# Designing a minibinder against a MarR family protein

The target was a MarR family protein from Eubacteriales.

Target sequence: MNDRFIRLSISLARLQKVIQRIKASGMSRIELKAGHTLVLCRLAAAPEGLRFSELTERCGLDPAMISRVLAELVRSGLVEKRAESGKYNALYLLTNAGHDRAARVGAVVADVERRADEGIDPDDLATFYKVLDQLTRNLEAVDADPAEAFEPLEIQ

Starting binder sequence: MRRLSPFEALQAAVFFFGDPRAIILFERIKRASGNDPDEAARRFNEYQAGANIDEALERFLEEYPDE

Structure prediction before any mutation:
């Protein structure tokens, strides 16, 4: 029993660390700051464009940071600001250059995903995700039962 | 150069910037959408419209309690 949870915890920690290093390496290759890349991806996901308030909500960043990031993206030619009905309600869209840069971000993700799956039988991978989902639901159920999950003896 | 689809763009955003709950939400919506990428992207945007990730996940679980 203890060996199973120790093995799971070690494996998850190792995987998490590797994924974080891959994310950091991928971000350095994109040559954009994290906030700029996030806005770029959110606009790429919304080809009709997004209003300022929609960007703050979808990015989870404060309005001052979104405003600064958008101004920088517009200045660099990756985003266009389309004024409609006065100054409160601008629509932001990717330019062609913005779409090209977003495609580079997507290529990093696609490369990681392809290489992570090398040598893994697709049926085994599907089974792995099913088992992982069930484990997650079981642990969420443990967490949801405060009488059992939150007793004072949470010591290792 | 080929433009990213909305699904590919959301996938990139979730990969680089998603917390664990955003990753879970994206994957569960994808399965609920029959692995149709256009439907998954549409649904993910709907659940997150005007809501943070915790609110979006709560609404998803209310509609799909078996997920």
């Amino acid at each position: 029993m203890n060996d199973r949870f120790i093995r799971l915890s070690i494996s998850l920690a190792r995987l998490q660390k590797v994924i974080q290093r891959i994310k950091a390496s991928g971000m350095s290759r994109i040559e954009l700051k994290a906030g700029h890349t996030l806005v770029l991806c959110r606009l790429a996901a919304a080809p009709e464009g997004l209003r300022f308030s929609e960007l703050t909500e979808r990015c989870g960043l404060d309005p001052a940071m979104i405003s600064r990031v958008l101004a920088e993206l517009v200045r660099s030619g990756l985003v266009e600001k389309r004024a409609e009905s006065g100054k409160y309600n601008a629509l932001y869209l990717l330019t062609n250059a913005g779409h090209d840069r977003a495609a580079r971000v997507g290529a990093v993700v696609a490369d990681v995903e392809r290489r992570a799956d090398e040598g893994i039988d697709p049926d085994d991978l599907a089974t792995f995700y099913k088992v992982l989902d069930q484990l997650t639901r079981n642990l969420e159920a443990v967490d949801a039962d405060p009488a059992e999950a939150f007793e004072p003896l949470e010591i290792q | 150069m080929r433009r990213l689809s909305p699904f590919e763009a959301l996938q990139a955003a979730v990969f680089f910037f998603g917390d664990p709950r955003a990753i879970i939400l994206f994957e569960r919506i994808k399965r609920a959408s029959g692995n149709d990428p256009d439907e998954a992207a549409r649904r993910f945007n709907e659940y997150q419209a005007g809501a943070n990730i915790d609110e979006a996940l709560e609404r998803f679980l209310e509609e799909y309690p078996d997920e």

All structures and effects on binding described here came from computational prediction, not from laboratory measurement.

## The N-terminal loop and polar contacts

Variant I23Q, assessed against the target, gave a predicted gain in affinity. In helix 2 of the binder, I23 had made no consistent contact, and the glutamine only grazed target K23. A polar side chain may suit this peripheral site, but so faint a contact did not explain the gain. This variant became the template, the best design so far and the basis for further edits.

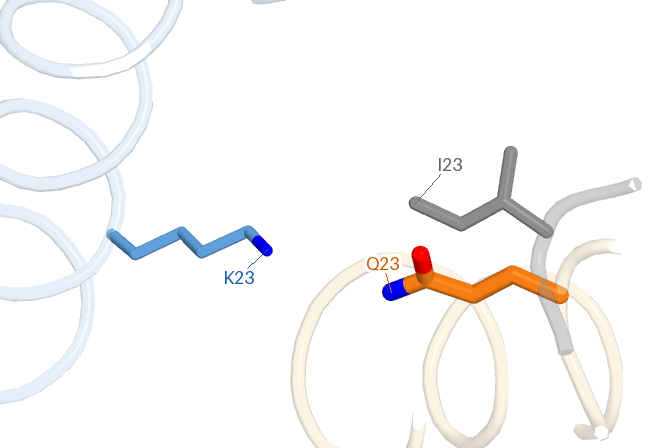
Binder edit I23Q near target K23, with the old side chain in gray, the new one in orange and the target residue in blue. The close-ups each come from a single predicted structure, whose polar contacts are dashed; a bond that most other predictions lack is treated as absent in the text.

The R3K substitution was predicted to reduce affinity relative to the template. In the binder's N-terminal loop, R3 had hydrogen-bonded to target N96 and rested against target H99. Lysine kept the H99 contact but lost the bond. Both side chains are positive, so the longer reach and multiple hydrogen-bond donors of arginine probably mattered more than charge. R3 was retained.

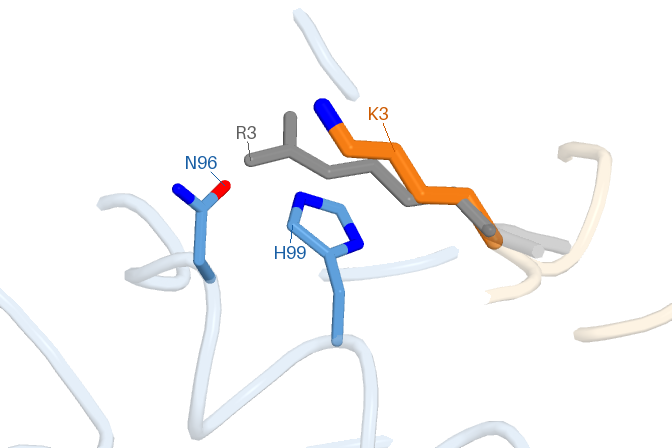
Binder edit R3K with target N96 and H99.

Together, Q11K/D19S/T48 edits in the binder, written in full as Q11K/D19S/Q48T, strengthened predicted binding. In helix 1, K11 replaced a hydrogen bond to target E113 with a salt bridge and lay against target V109 and E113. Loop position 19 still made no lasting contact, while T48 in helix 3 preserved the hydrogen bond to target R42. Elsewhere, binder L10 met target R42, and binder N45 bonded to the backbone of target A45. The charge pair was a plausible contributor, but no edit was tested alone. All three entered the template.

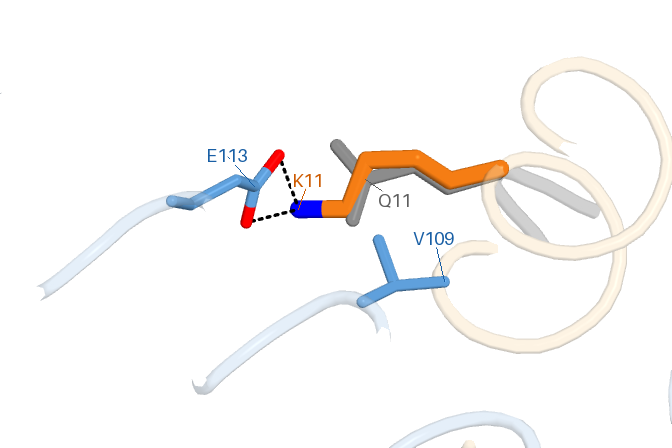
Binder edit Q11K with target V109 and E113.

## The hydrophobic face of helix 1 and its surroundings

A13L is worth a look, because it left predicted binding about the same despite adding bulk. In binder helix 1, A13 had only brushed target L38 and C41. Leucine settled against both and against target R42, while binder L10 lost its own contact with R42. One contact may simply have been traded for another, and the template kept alanine.

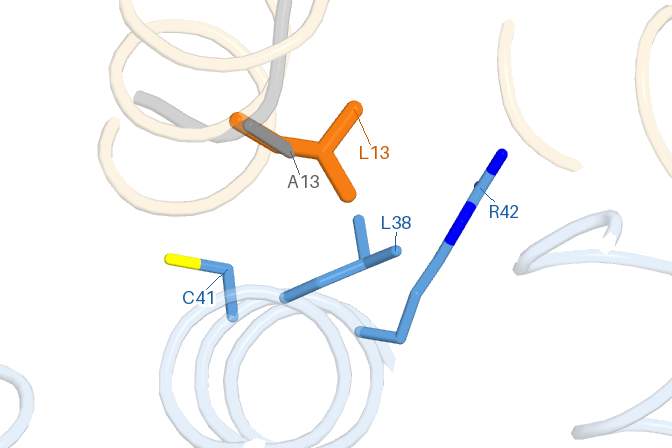
Binder edit A13L with target L38, C41 and R42.

Variant A13V showed essentially no change in computed affinity. Valine reached target L38, C41 and R42, as leucine had, and binder L10 again lost R42. A salt bridge also appeared between binder R31 and target D133. Position 13 thus seemed to tolerate larger aliphatic side chains without profiting from them, and the edit was not adopted.

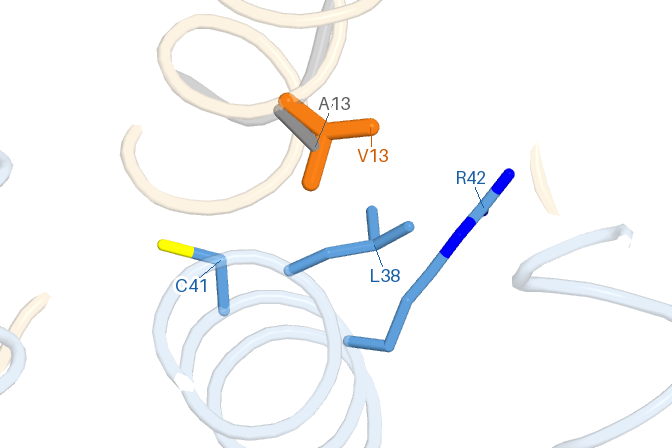
Binder edit A13V with target L38, C41 and R42.

The F17I substitution sharply reduced predicted affinity. The ring of F17, in binder helix 1, had covered a largely nonpolar patch formed by target M27, A34, T37 and L38. Isoleucine scarcely reached T37, and the binder shifted, losing the contact of its P6 with target P47 and the bond from its N45 to target A45. A shorter side chain branched at the β-carbon apparently could not fill this site. The template kept F17.

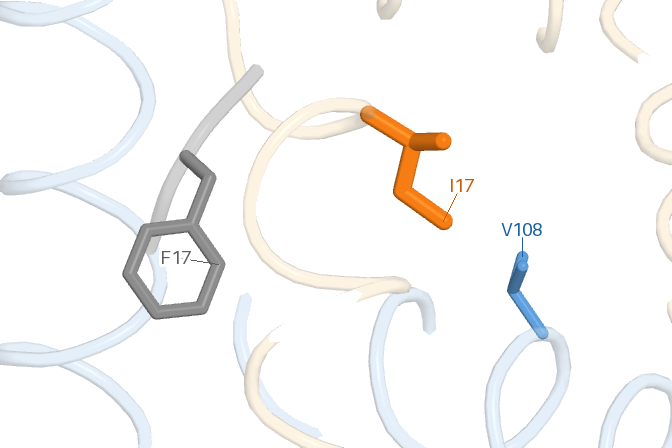
Binder edit F17I with target V108, showing the old binder superimposed on the new pose.

In the binder's N-terminal loop, L4W greatly weakened modelled binding. Leucine had sat against target A102, A103 and G106. Tryptophan gave up A103 and extended to target C41, A44 and V105. Meanwhile, binder L10 lost target R42, and binder K11 and F15 both lost target V109. The bulky indole may have made room for itself by disturbing the seating of helix 1. L4 stayed.

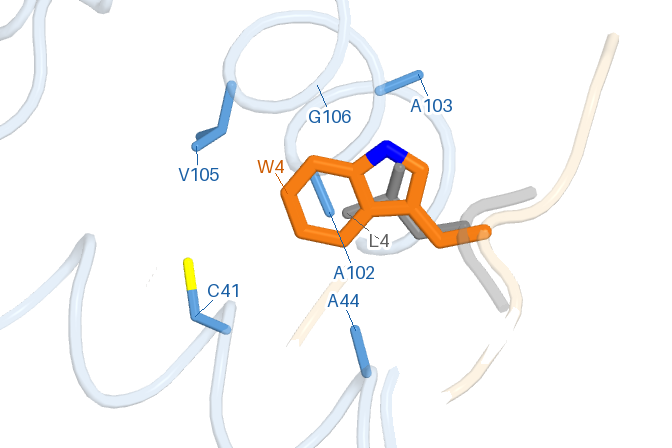
Binder edit L4W with target C41, A44, A102, A103, V105 and G106.

K11F/A12W/N45E deserves attention, because it severely impaired predicted binding. In binder helix 1, F11 forfeited the salt bridge to target E113, while W12 pressed against target V105, G106 and V109, a surface that alanine had hardly touched. In helix 3, E45 exchanged the bond to the backbone of target A45 for a salt bridge with target R58. Binder L4, L10 and F16 each lost a contact as well. Crowding and lost polar interactions were both possible causes, and none of the edits was kept.

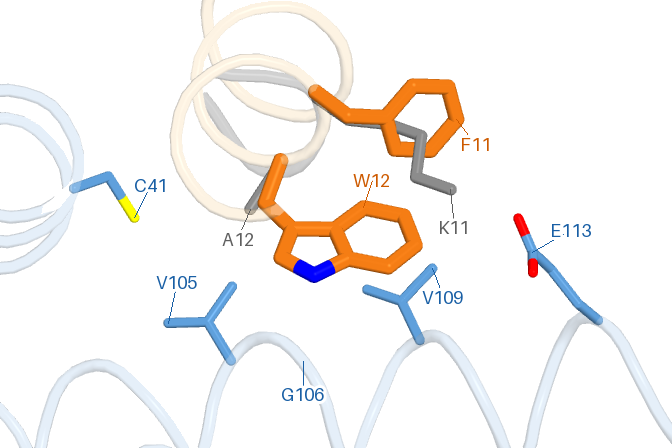
Binder edits K11F/A12W with target C41, V105, G106, V109 and E113.

Variant R2I/K11N/F17V produced a large loss in predicted affinity. The binder could not be placed reliably, so its new contacts were unknown. In the template, loop residue R2 had only skimmed target A103, whereas K11 had paired with target E113 and F17 had covered the patch around target M27. Valine is β-branched like the earlier isoleucine, which made F17V a reasonable suspect, though its effect was not isolated. The template was unchanged.

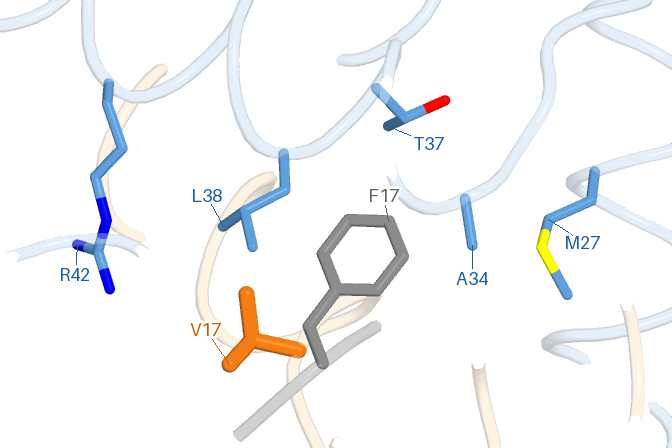
Binder edit F17V with target M27, A34, T37, L38 and R42.

The F15M substitution was roughly neutral with respect to predicted affinity. This helix 1 position kept its backbone hydrogen bond to target K23 and its contact with target V109, while trading side-chain packing at K23 for target V112. Binder K11 lost target V109, and binder F16 lost target V108. Flexible, nonpolar methionine seemed an adequate substitute for the ring, but F15 remained in the template.

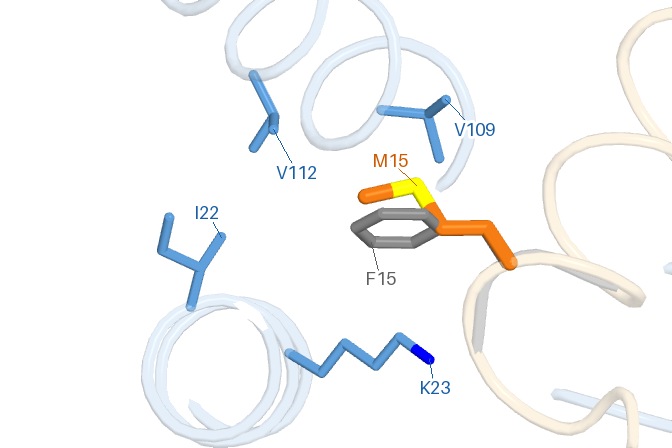
Binder edit F15M with target I22, K23, V109 and V112.

Spanning the binder's N-terminal loop, helix 1 and helix 3, R3P/A9L/N45E greatly weakened predicted binding. No dependable bound arrangement emerged. Previously, R3 had hydrogen-bonded to target N96 and H99, A9 had fitted against target A44 and A45, and N45 had bonded to the backbone of that same A45. Proline cannot supply arginine's hydrogen bonds, and leucine needs more room than alanine, but the causes could not be separated. The edits were discarded.

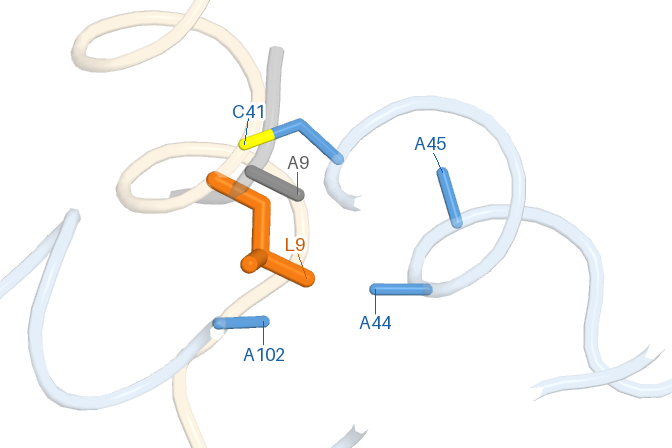
Binder edit A9L with target C41, A44, A45 and A102.

A9F is instructive, because it severely impaired computed binding. In place of alanine's compact fit against target A44 and A45, the ring reached target T37, L40, C41, A44 and A102. Binder A12 and F17 gained contacts, but binder P6 lost target P47, and binder L10 lost target R42 and A45. This suggested that a small residue at position 9 lets the start of helix 1 lie close to the target. A9 was retained.

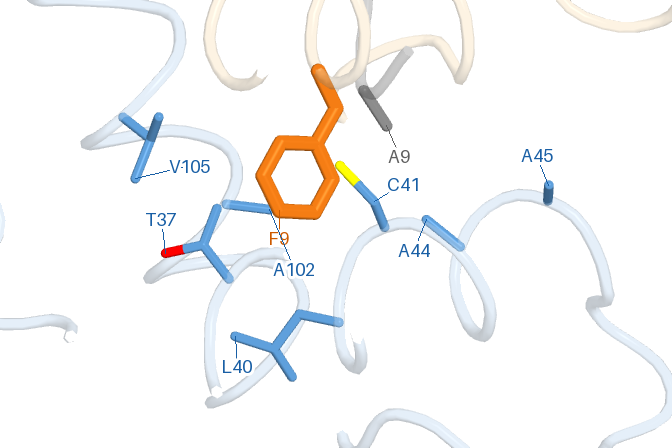
Binder edit A9F with target T37, L40, C41, A44, A45, A102 and V105.

## The outer loops and the flanks of helix 1

Variant G50S, assessed against the target, gave a predicted gain in affinity. In the loop after binder helix 3, glycine and serine alike made only glancing contact with target E57, so the contacts did not account for the result. Serine allows fewer backbone conformations and might have steadied the loop. S50 was carried into the template.

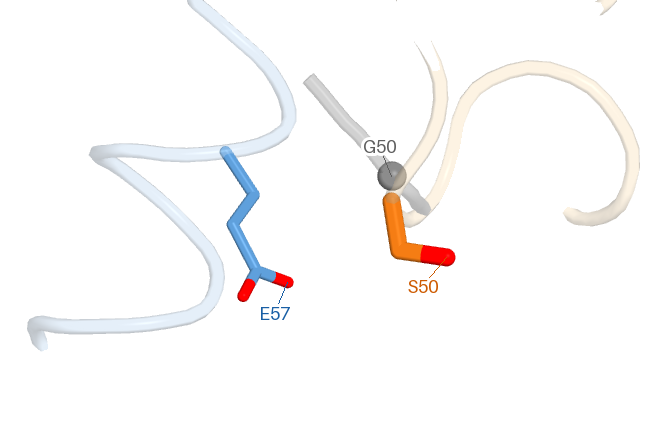
Binder edit G50S with target E57.

The A9L/D66R/E67R substitutions sharply reduced expected affinity, and the complex could not be modelled with confidence. Binder D66 and E67, at the C-terminus, had made no persistent target contacts, although reversing both charges could have had indirect effects. Crowding at target A44 and A45 was a plausible reading, since every variant that enlarged binder A9 fared badly, but A9L itself was never tested alone. The template stood.

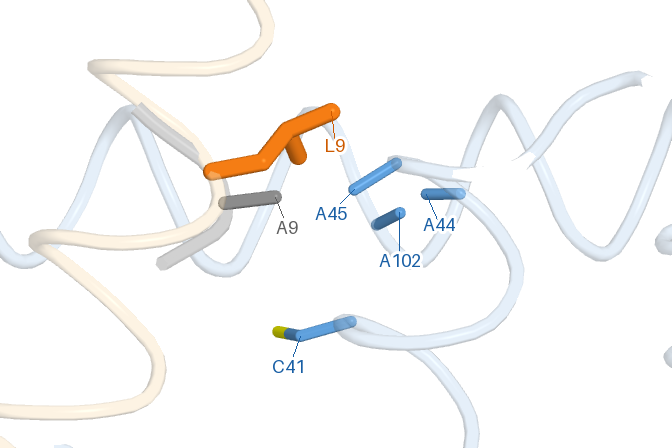
Binder edit A9L beside target C41, A44, A45 and A102.

In binder helix 1, F15Y weakened predicted binding. Tyrosine preserved the backbone hydrogen bond to target K23 and the packing against target K23 and V109, although binder M1 lost target R104. The local contacts offered no clear explanation. Since methionine had been tolerated, the added hydroxyl may have been unwelcome in these mostly nonpolar surroundings. The edit was dropped.

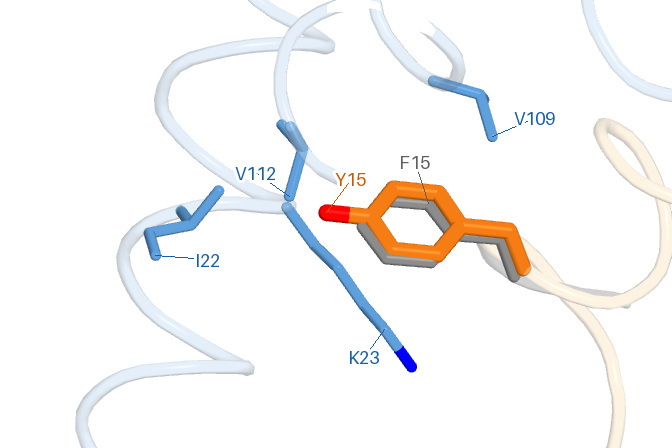
Binder edit F15Y with target I22, K23, V109 and V112.

K11Q/T48L/S50G merits a look, because it greatly impaired modelled binding. Binder Q11 made a hydrogen bond to target E113 in place of the salt bridge. L48, lacking threonine's hydroxyl, lost the bond to target R42, and G50 undid the earlier favorable loop edit while still grazing target E57. A new contact between binder N45 and target R58 did not compensate. Each edit may have contributed, and none was adopted.

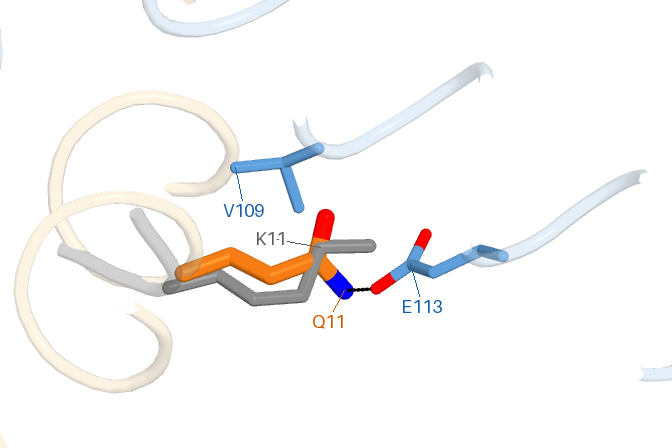
Binder edit K11Q with target V109 and E113.

## The two ends of helix 1

Variant F17L showed little change in predicted affinity. Leucine maintained the contacts with target M27, A34, T37 and L38, and binder A9 and A13 both gained contact with target C41. The contrast with its isomer isoleucine suggested that shape mattered more than aromaticity here: leucine branches farther from the backbone, as phenylalanine does. With no clear gain, the template kept F17.

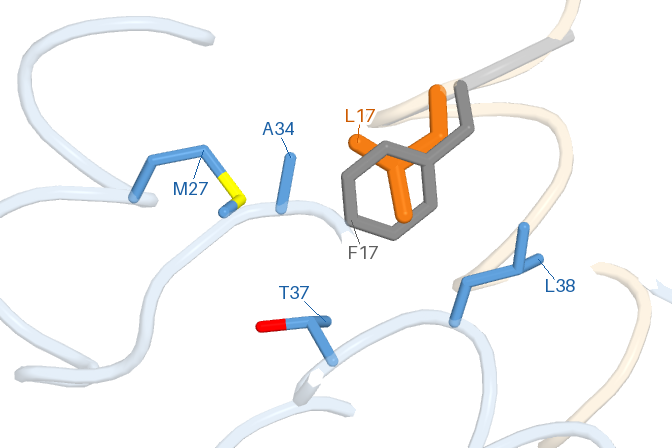
Binder edit F17L with target M27, A34, T37 and L38.

The F16D substitution was predicted to reduce affinity greatly. Binder F16 had nestled between target K23, G26, M27 and I30 on one side and target V105, V108 and V109 on the other. Aspartate only brushed K23, and binder F15 also lost its packing against that residue. The short, charged side chain probably left this hydrophobic pocket unfilled. F16 was retained.

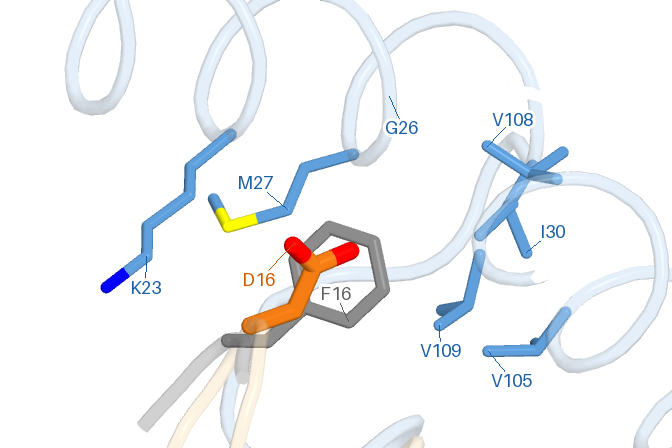
Binder edit F16D with target K23, G26, M27, I30, V105, V108 and V109.

Near the binder's N-terminus, L4T/P6T/L10Y greatly weakened computed binding. Loop residue T4 lost leucine's hold on target A102, A103 and G106. In helix 1, T6 kept target A45 but lost P47, while Y10 left target A45 to touch C41 and hydrogen-bond to R42. Binder M1 and A9 lost contacts as A12 and F15 gained others. The N-terminal region appeared to have loosened, though no single edit could be blamed, and the variant was set aside.

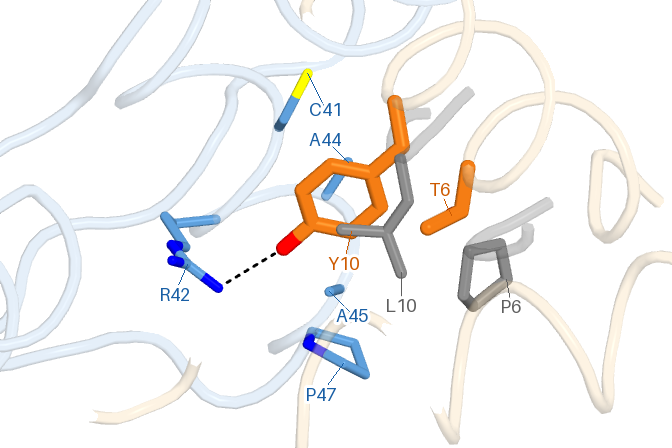
Binder edits P6T/L10Y with target C41, R42, A44, A45 and P47.

## The interface as a whole

The best design carried Q11K/D19S/I23Q/Q48T/G50S. It was predicted to bind far better than the starting binder, and its interface was modelled with confidence.

Final binder sequence: MRRLSPFEALKAAVFFFGSPRAQILFERIKRASGNDPDEAARRFNEYTASANIDEALERFLEEYPDE

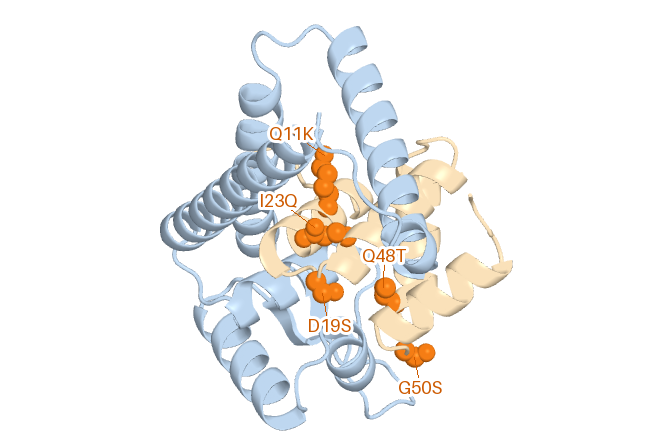
The final complex, with the target in pale blue, the binder in pale orange and side chains that differ from the start as orange spheres.

The predictions favored a nonpolar helix 1 as the core of the interface. Binder F16 filled the pocket between target M27 and V109. Binder position 17 accepted phenylalanine or leucine, and position 15 phenylalanine or methionine. Position 9 did best as alanine, whereas position 13 also tolerated valine or leucine. L4, P6 and L10 extended the nonpolar surface toward the binder's N-terminus.

Around this core, the favored designs paired binder R3 with target N96 and H99, K11 with target E113, N45 with the backbone of target A45, and T48 with target R42. Of these, only R3 was tested alone. Binder Q23 and S50 each improved predicted binding while hardly touching the target.

The predictions disfavored large aromatic residues at binder positions 4 and 9, lysine at 3, tyrosine at 15, aspartate at 16 and β-branching at 17. Overall, they favored preserving the close hydrophobic fit and refining its polar edges over adding bulk.